Target, a CinA C-terminal domain-containing protein: MLDVPAALIAQMGSVSEEVAGAMATGALGSSNAHVAVSTTGIAGPTGAVPGKPVGTVCFGWANADTVHTERLVFSGDRRAVREQTVIHALQGLLRFIN

Starting binder, a nanobody of 123 residues: QVQLVESGGGLVQAGGSLRLSCAASGSDDDDYLIGWYRQAPGKERELVAAIFDVSITIYADSVKGRFTISRDNAKNTVYLQMNSLKPEDTAVYYCNFLDLYAEYGRFSVKSYWGKGTPVTVSS

Here is the predicted structure of the unmutated complex.
Amino acid sequence: MLDVPAALIAQMGSVSEEVAGAMATGALGSSNAHVAVSTTGIAGPTGAVPGKPVGTVCFGWANADTVHTERLVFSGDRRAVREQTVIHALQGLLRFIN
Amino acid sequence: QVQLVESGGGLVQAGGSLRLSCAASGSDDDDYLIGWYRQAPGKERELVAAIFDVSITIYADSVKGRFTISRDNAKNTVYLQMNSLKPEDTAVYYCNFLDLYAEYGRFSVKSYWGKGTPVTVSS
Repeated sequence: MLDVPAALIAQMGSVSEEVAGAMATGALGSSNAHVAVSTTGIAGPTGAVPGKPVGTVCFGWANADTVHTERLVFSGDRRAVREQTVIHALQGLLRFIN
Repeated sequence: QVQLVESGGGLVQAGGSLRLSCAASGSDDDDYLIGWYRQAPGKERELVAAIFDVSITIYADSVKGRFTISRDNAKNTVYLQMNSLKPEDTAVYYCNFLDLYAEYGRFSVKSYWGKGTPVTVSS
């Protein structure tokens, strides 16, 4: 993952609110954007780890001043998880930019 | 630089209809999210409706069933059809254009706002 310290990934796992937050803030640092949005998750059918079942997705929304993160567990197959992830990311963006 | 022009606002009696337009120019990307927000006097600005691609639409609960958002990609224009208008819909309506640049696992966003178009719904 671009601009995410390897030590953070090792400590928190790549699917975590901490990593999602770092991904979003890192995207701002590598662009001239006003906001960045990140997702990291387990769409399946495999990849679950203890405490993080298939369907676990973490989000980050960041601007120059703040970062907001969230963790959700979506139901359904890989396609359904991906679709719900996109919709939720966009809904959060619409709230965050306002 | 993206330029946004809102139009279609005005004075209308309760129960009436208006159609707002947001014409966008200056974008060289196809991946964008366009939303309508509104701000009534003394209130915070709130999301009304948004559209991404041709299939993902989002509506505030207060406007569901009365308002319809749509887009014409050939004209780079987004429409808000407002039916069954109520005095509570009185506000300045703002178009918001979010230009999305995707990268692995994330996207960067540039946000642009129109100047607003006033809507007054009289009782």

The site on the target comprised a strand, H34 to S38, and neighbouring helical surfaces, one bearing M23 and A27 and another the hydrophobic L90, L93, L94 and I97. The nanobody's CDR3 paired with the strand through backbone hydrogen bonds, while residues from its CDR1, CDR2 and framework gathered around target L90 and L94. Numbering runs sequentially along each chain and follows no antibody scheme.

All structures and changes in binding described here were predicted, not measured. Each trial was made from, and compared with, the best design so far, called the parent.

In trial 1, the binder with I58F+S108L was predicted to bind more strongly than the parent. In CDR2, I58 had touched only target Q91, whereas the phenyl ring also reached I87, L90 and L94. In CDR3, position 108 exchanged a hydrogen bond to target S31 for nonpolar contact with A27 and A33. Both substitutions plausibly buried more hydrophobic surface, although their shares could not be separated. The pair was carried forward.

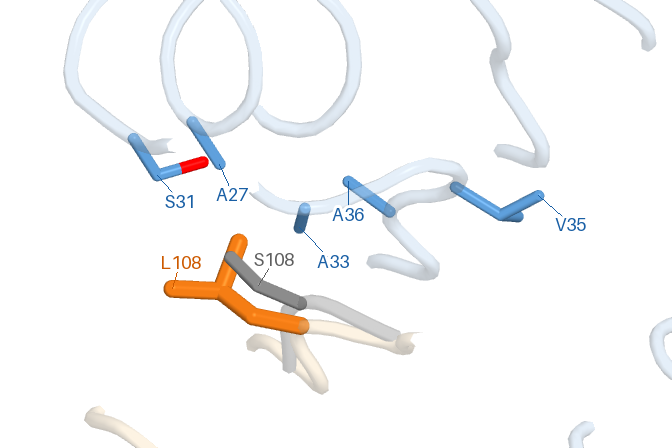
S108L, with the old side chain in gray, the new one in orange, and target A27, S31, A33, V35 and A36 in blue. Here and below, any dashes link polar atoms that lie close in one sampled model; some don't hold up in repeat predictions, and the text doesn't count them.

Following L33Y+S111L in trial 2, computed affinity was about the same, and the parent was retained. In CDR1, tyrosine gave up the contacts of L33 with target L90 and L94. In CDR3, L111 kept the backbone hydrogen bond to target H34 and added packing against H34 and I97. A loss and a gain may have cancelled.

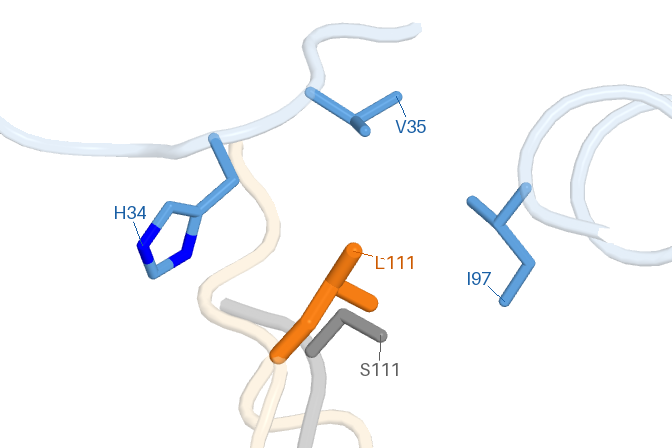
S111L beside target H34, V35 and I97.

Trial 3 set L98I+L108F against the parent, and the predicted advantage lay heavily with the parent. In CDR3, L98 had bridged target L93 and I97, but isoleucine, which branches nearer the backbone, reached only I97. F108 added target S31 to its neighbours A27 and A33. Binder L33, Y37 and R45 each lost a contact as well, suggesting a poorer fit along the helix, though neither substitution could be singled out.

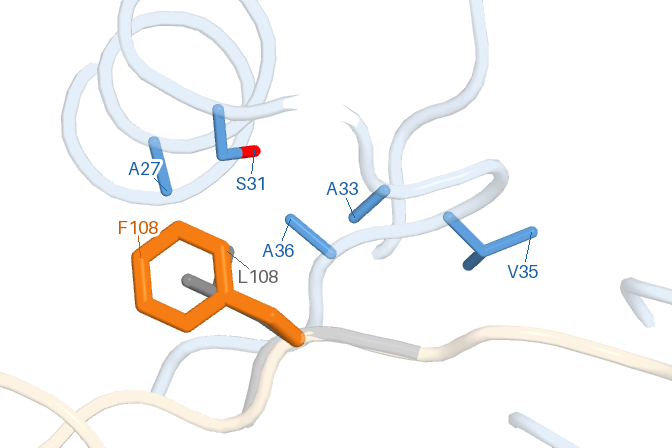
L108F among target A27, S31, A33, V35 and A36.

The F58Q substitution of trial 4 reduced modelled affinity. Glutamine stayed against target Q91 and L94 but lost I87 and L90, and the binder shifted on the target. A flexible polar amide was evidently a poor replacement for an aromatic ring on this largely aliphatic patch.

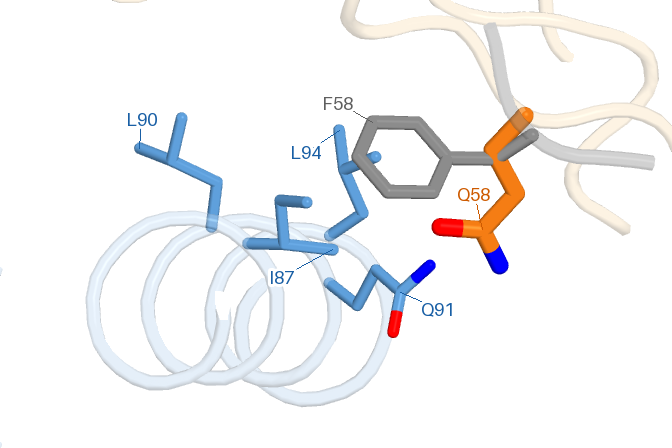
F58Q facing target I87, L90, Q91 and L94.

The variant of trial 5, Y104W+R106I, had a predicted affinity similar to the parent's and was not kept. In CDR3, Y104 had rested against target D3, whereas tryptophan only grazed M23. I106 preserved the arginine's contacts with target M23, A27 and S38 and added L2, which suggested that this position could do without a positive charge.

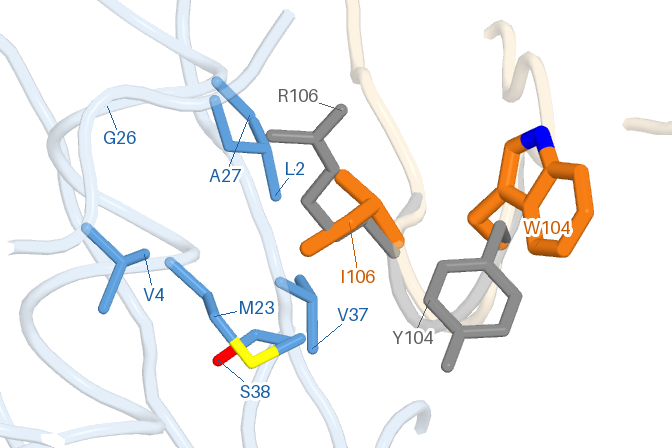
Y104W+R106I with target L2, M23, A27 and S38.

In trial 6, the binder with Y104G was computed to be comparable to the parent, which stayed in place. Glycine lost the contact with target D3 and made no lasting one of its own. Since a whole aromatic ring could be removed, it apparently contributed little in this parent.

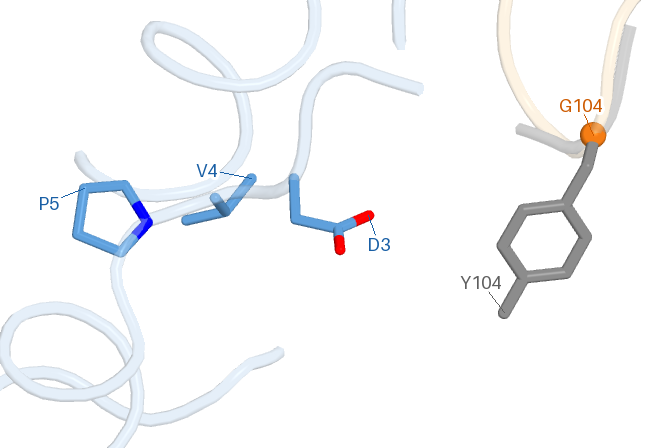
Y104G near target D3, V4 and P5.

With L108F alone in trial 7, predicted affinity decreased. The ring retained leucine's contacts with target A27 and A33 and added S31, and new contacts appeared elsewhere with target V4, A7 and L8. These gains did not explain the result, although leucine may simply have fitted the alanine surface better. The loss was smaller than in trial 3, implying that L98I had carried a cost of its own.

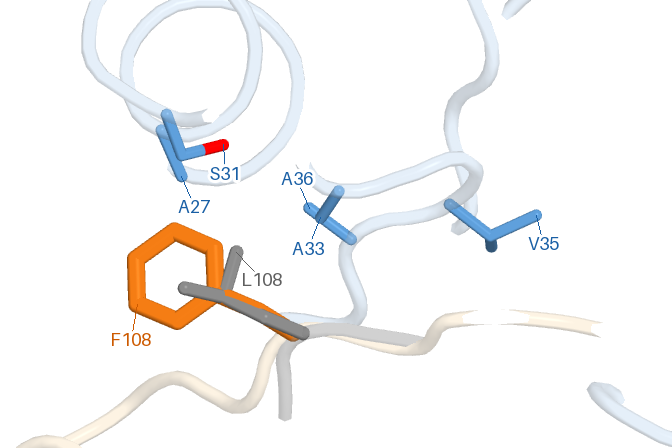
L108F alongside target A27, S31 and A33.

Trial 8 matched L33M+F52Y against the parent and ended in a predicted tie, so neither substitution was adopted. Methionine kept the contacts with target L90 and L94 and extended to L93, while in CDR2 tyrosine lay against target L90 as phenylalanine had. Each preserved the character of the original, one a flexible nonpolar chain and the other a ring. The side-chain hydrogen bond from binder R45 to target N98 disappeared, as in trial 2, without an evident net penalty.

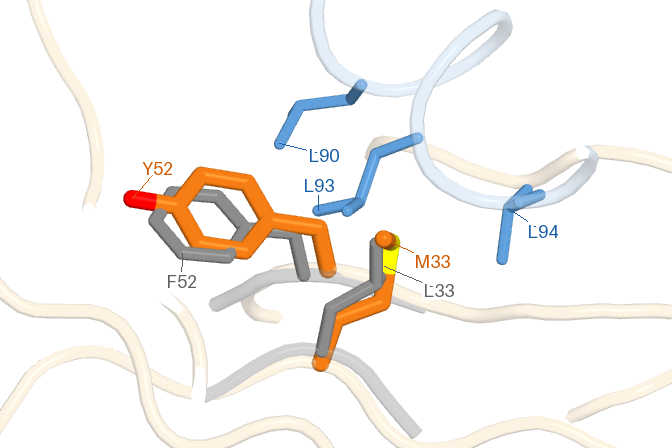
L33M+F52Y opposite target L90, L93 and L94.

In trial 9, the K110L substitution sharply reduced expected affinity. This CDR3 lysine had only brushed target N32, A33 and H34, yet with leucine in its place the binder could not be positioned reliably. Such light contacts did not account for so large an effect. One possibility was that an exposed position beside a polar loop favored a polar side chain.

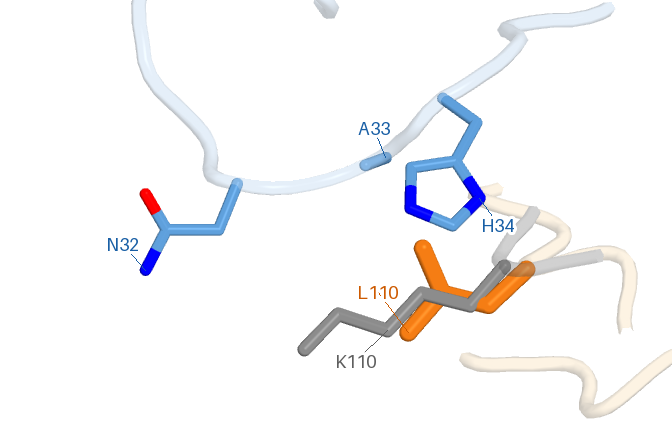
K110L, overlaid on the parent's pose, with target N32, A33 and H34.

For L33W+V109F in trial 10, predicted affinity was far lower, and no dependable binding mode emerged. In the parent, L33 had met target L90 and L94, while V109 in CDR3 had formed backbone hydrogen bonds with target H34 and V35 and tucked its side chain against V35 and L93. Larger rings may have crowded the helix or disrupted the strand pairing, and either substitution could have been responsible.

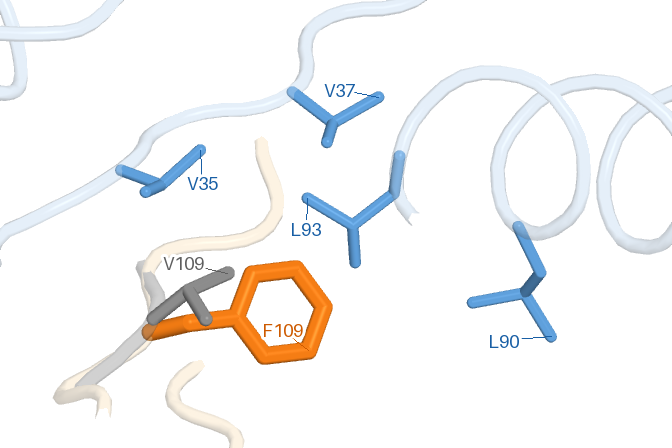
V109F with target V35, V37, L90 and L93.

In trial 11, the binder with F107L+S111N was modelled as stronger than the parent. Position 107 in CDR3 kept its backbone pairing with target V37, but its side-chain contacts moved from V37 to V4 and L8. N111 retained the backbone bond to target H34 and also settled against H34 and I97. Binder D31 and F52 gained contact with target V4, and binder Y104 with target A10. Closer packing at either end of the paired segment may have helped, and both substitutions entered the new parent.

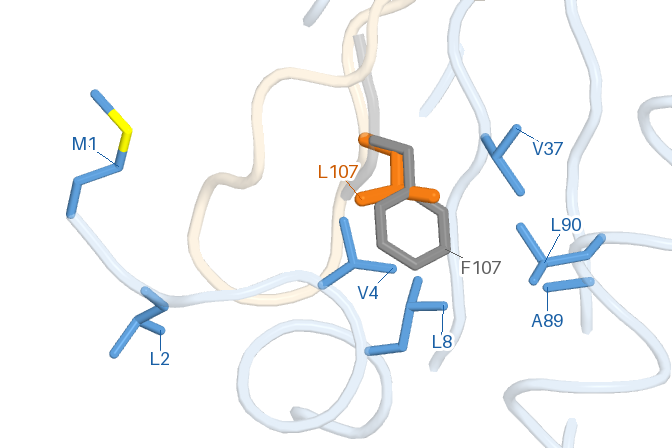
F107L amid target V4, L8, V37 and L90.

Following N96Y in trial 12, computed affinity fell steeply. At the base of CDR3, asparagine had scarcely reached target I97, whereas tyrosine pressed against both L94 and I97. Meanwhile, binder R45 lost a hydrogen bond to target N98, and binder I56 lost contact with target I87. The bulky ring may have made its own contacts at the expense of the wider fit.

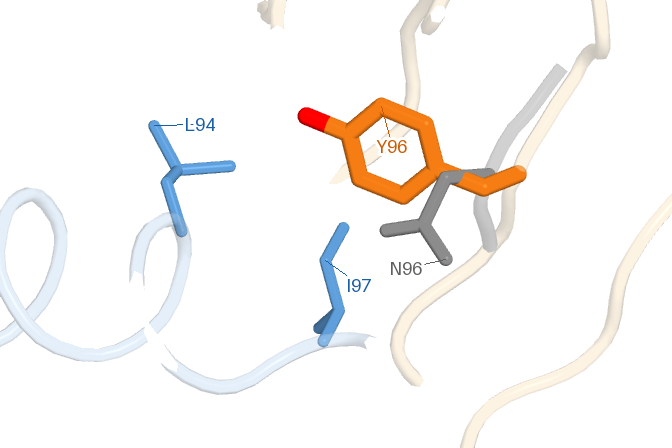
N96Y next to target L94 and I97.

Trial 13 compared L98H with the parent, and the prediction strongly favored the parent. Histidine still touched target L93 and I97, although binder R45, Y104 and N111 each lost an interaction. The likely difficulty was chemical: an imidazole buried between aliphatic side chains gives up water without finding new hydrogen-bond partners.

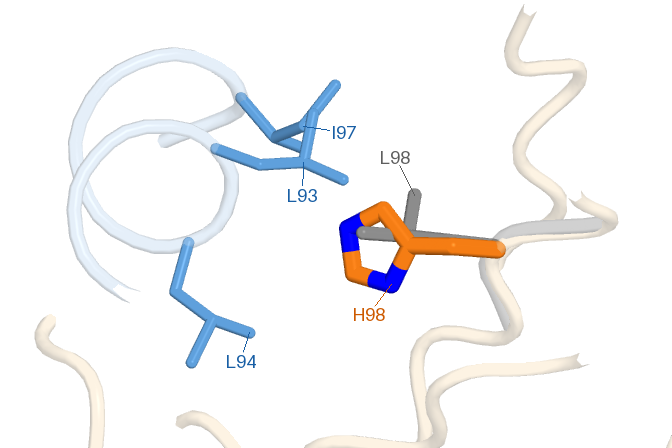
L98H facing target L93, L94 and I97.

The R106V substitution of trial 14 enhanced predicted affinity and was carried forward. Valine touched the same target residues as arginine, M23, A27 and S38, but the surrounding loop adjusted. Binder Y104 moved from target A10 to A27 and S30, binder L108 reached target A36, and binder G105 gave up backbone bonds to target A7 and T39. A compact side chain may have let the loop sit closer to the helix. The similar isoleucine had brought no gain in trial 5, but it was larger, accompanied by Y104W and placed in a different parent.

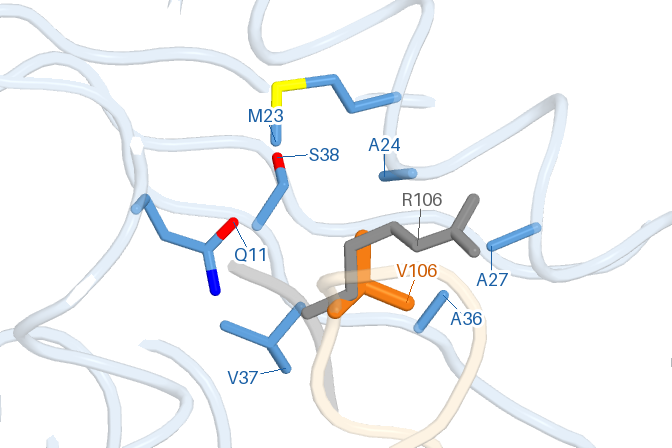
R106V with target Q11, M23, A27 and S38.

For L98Y in trial 15, modelled affinity was much lower than the parent's. Tyrosine added target L94 to leucine's partners L93 and I97, but binder L33, Y37 and R45 lost interactions with target L90, I97 and N98, respectively. The ring was probably too large for the space. Together with the isoleucine and histidine variants, this suggested that both the shape and the nonpolar character of L98 mattered.

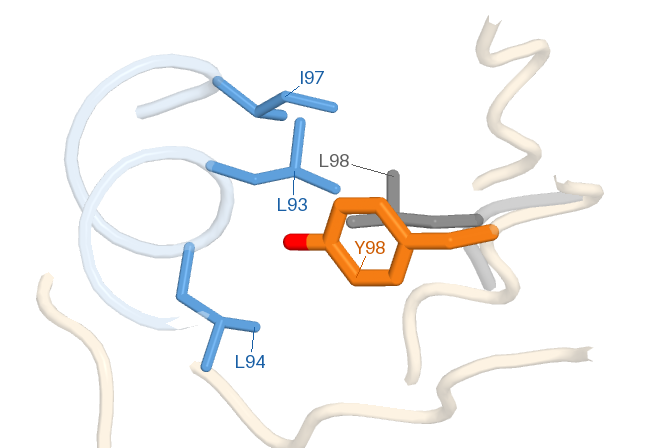
L98Y beside target L93, L94 and I97.

In trial 16, the binder with L33A+L98D was predicted to be far weaker, and its placement on the target was uncertain. The two leucines had together covered target L90, L93, L94 and I97. Alanine would have withdrawn part of that cover and aspartate would have brought a charge against it, so both were plausible contributors.

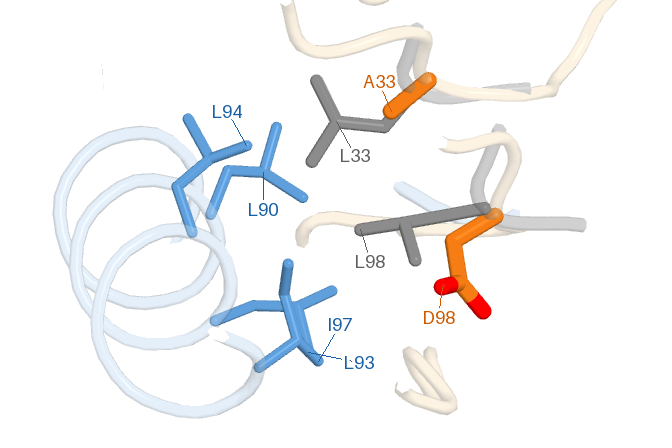
L33A+L98D, overlaid on the parent's pose, with target L90, L93, L94 and I97.

Following L33Y+L100M in trial 17, expected affinity decreased. As in trial 2, Y33 failed to maintain contact with target L90 and L94. In CDR3, L100 had lightly touched target L90 and L93, whereas methionine lay against V4, and binder Y104 lost its packing with target A27 and S30. The loss at position 33 may have gone uncompensated this time, although a cost from L100M could not be excluded.

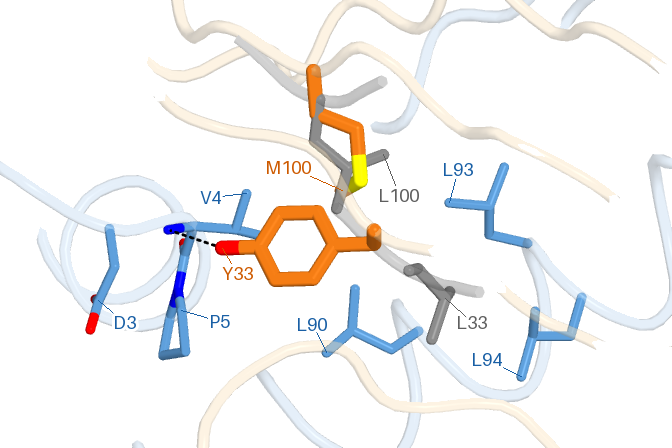
L33Y+L100M with target V4, L90, L93 and L94.

The best design was therefore that of trial 14, carrying I58F+R106V+F107L+S108L+S111N. It was predicted to bind far better than the starting nanobody, and its interface was modelled with confidence.

Final binder: QVQLVESGGGLVQAGGSLRLSCAASGSDDDDYLIGWYRQAPGKERELVAAIFDVSITFYADSVKGRFTISRDNAKNTVYLQMNSLKPEDTAVYYCNFLDLYAEYGVLLVKNYWGKGTPVTVSS

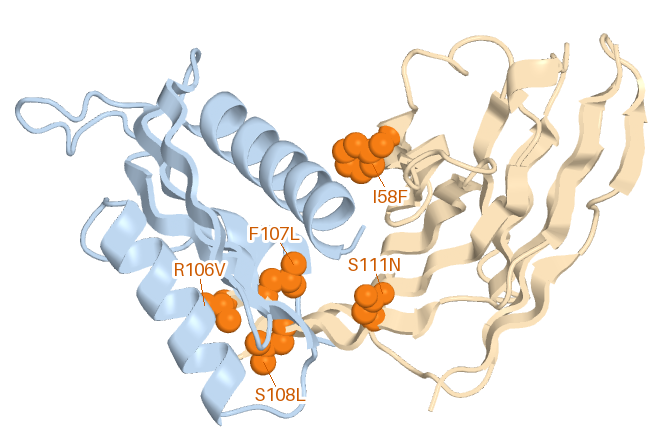
The final complex, with the target in pale blue, the binder in pale orange and the side chains of I58F+R106V+F107L+S108L+S111N as orange spheres.

Against this target, the predictions favored a CDR3 that bound the H34 to V37 strand through the backbone of binder positions 107, 109 and 111. Along that segment they favored modest aliphatic side chains (V106, L107, L108 and V109), followed by the polar K110 and N111, although the gains at 107, 108 and 111 arose only in paired substitutions. The target's hydrophobic helix, L90 to I97, was best served by leucine at binder position 98, an aromatic ring at 58 and a flexible nonpolar residue such as leucine or methionine at 33. Binder position 104 was tolerant when tested, before it took up its final contacts.

The predictions disfavored rings at binder positions 96, 98 and 108, glutamine at 58 and leucine at 110, as well as combinations that put a charge at 98 or large rings at 33 and 109. Added bulk often made new local contacts while lowering computed affinity, so matching shape and polarity appeared to matter more than touching more of the target.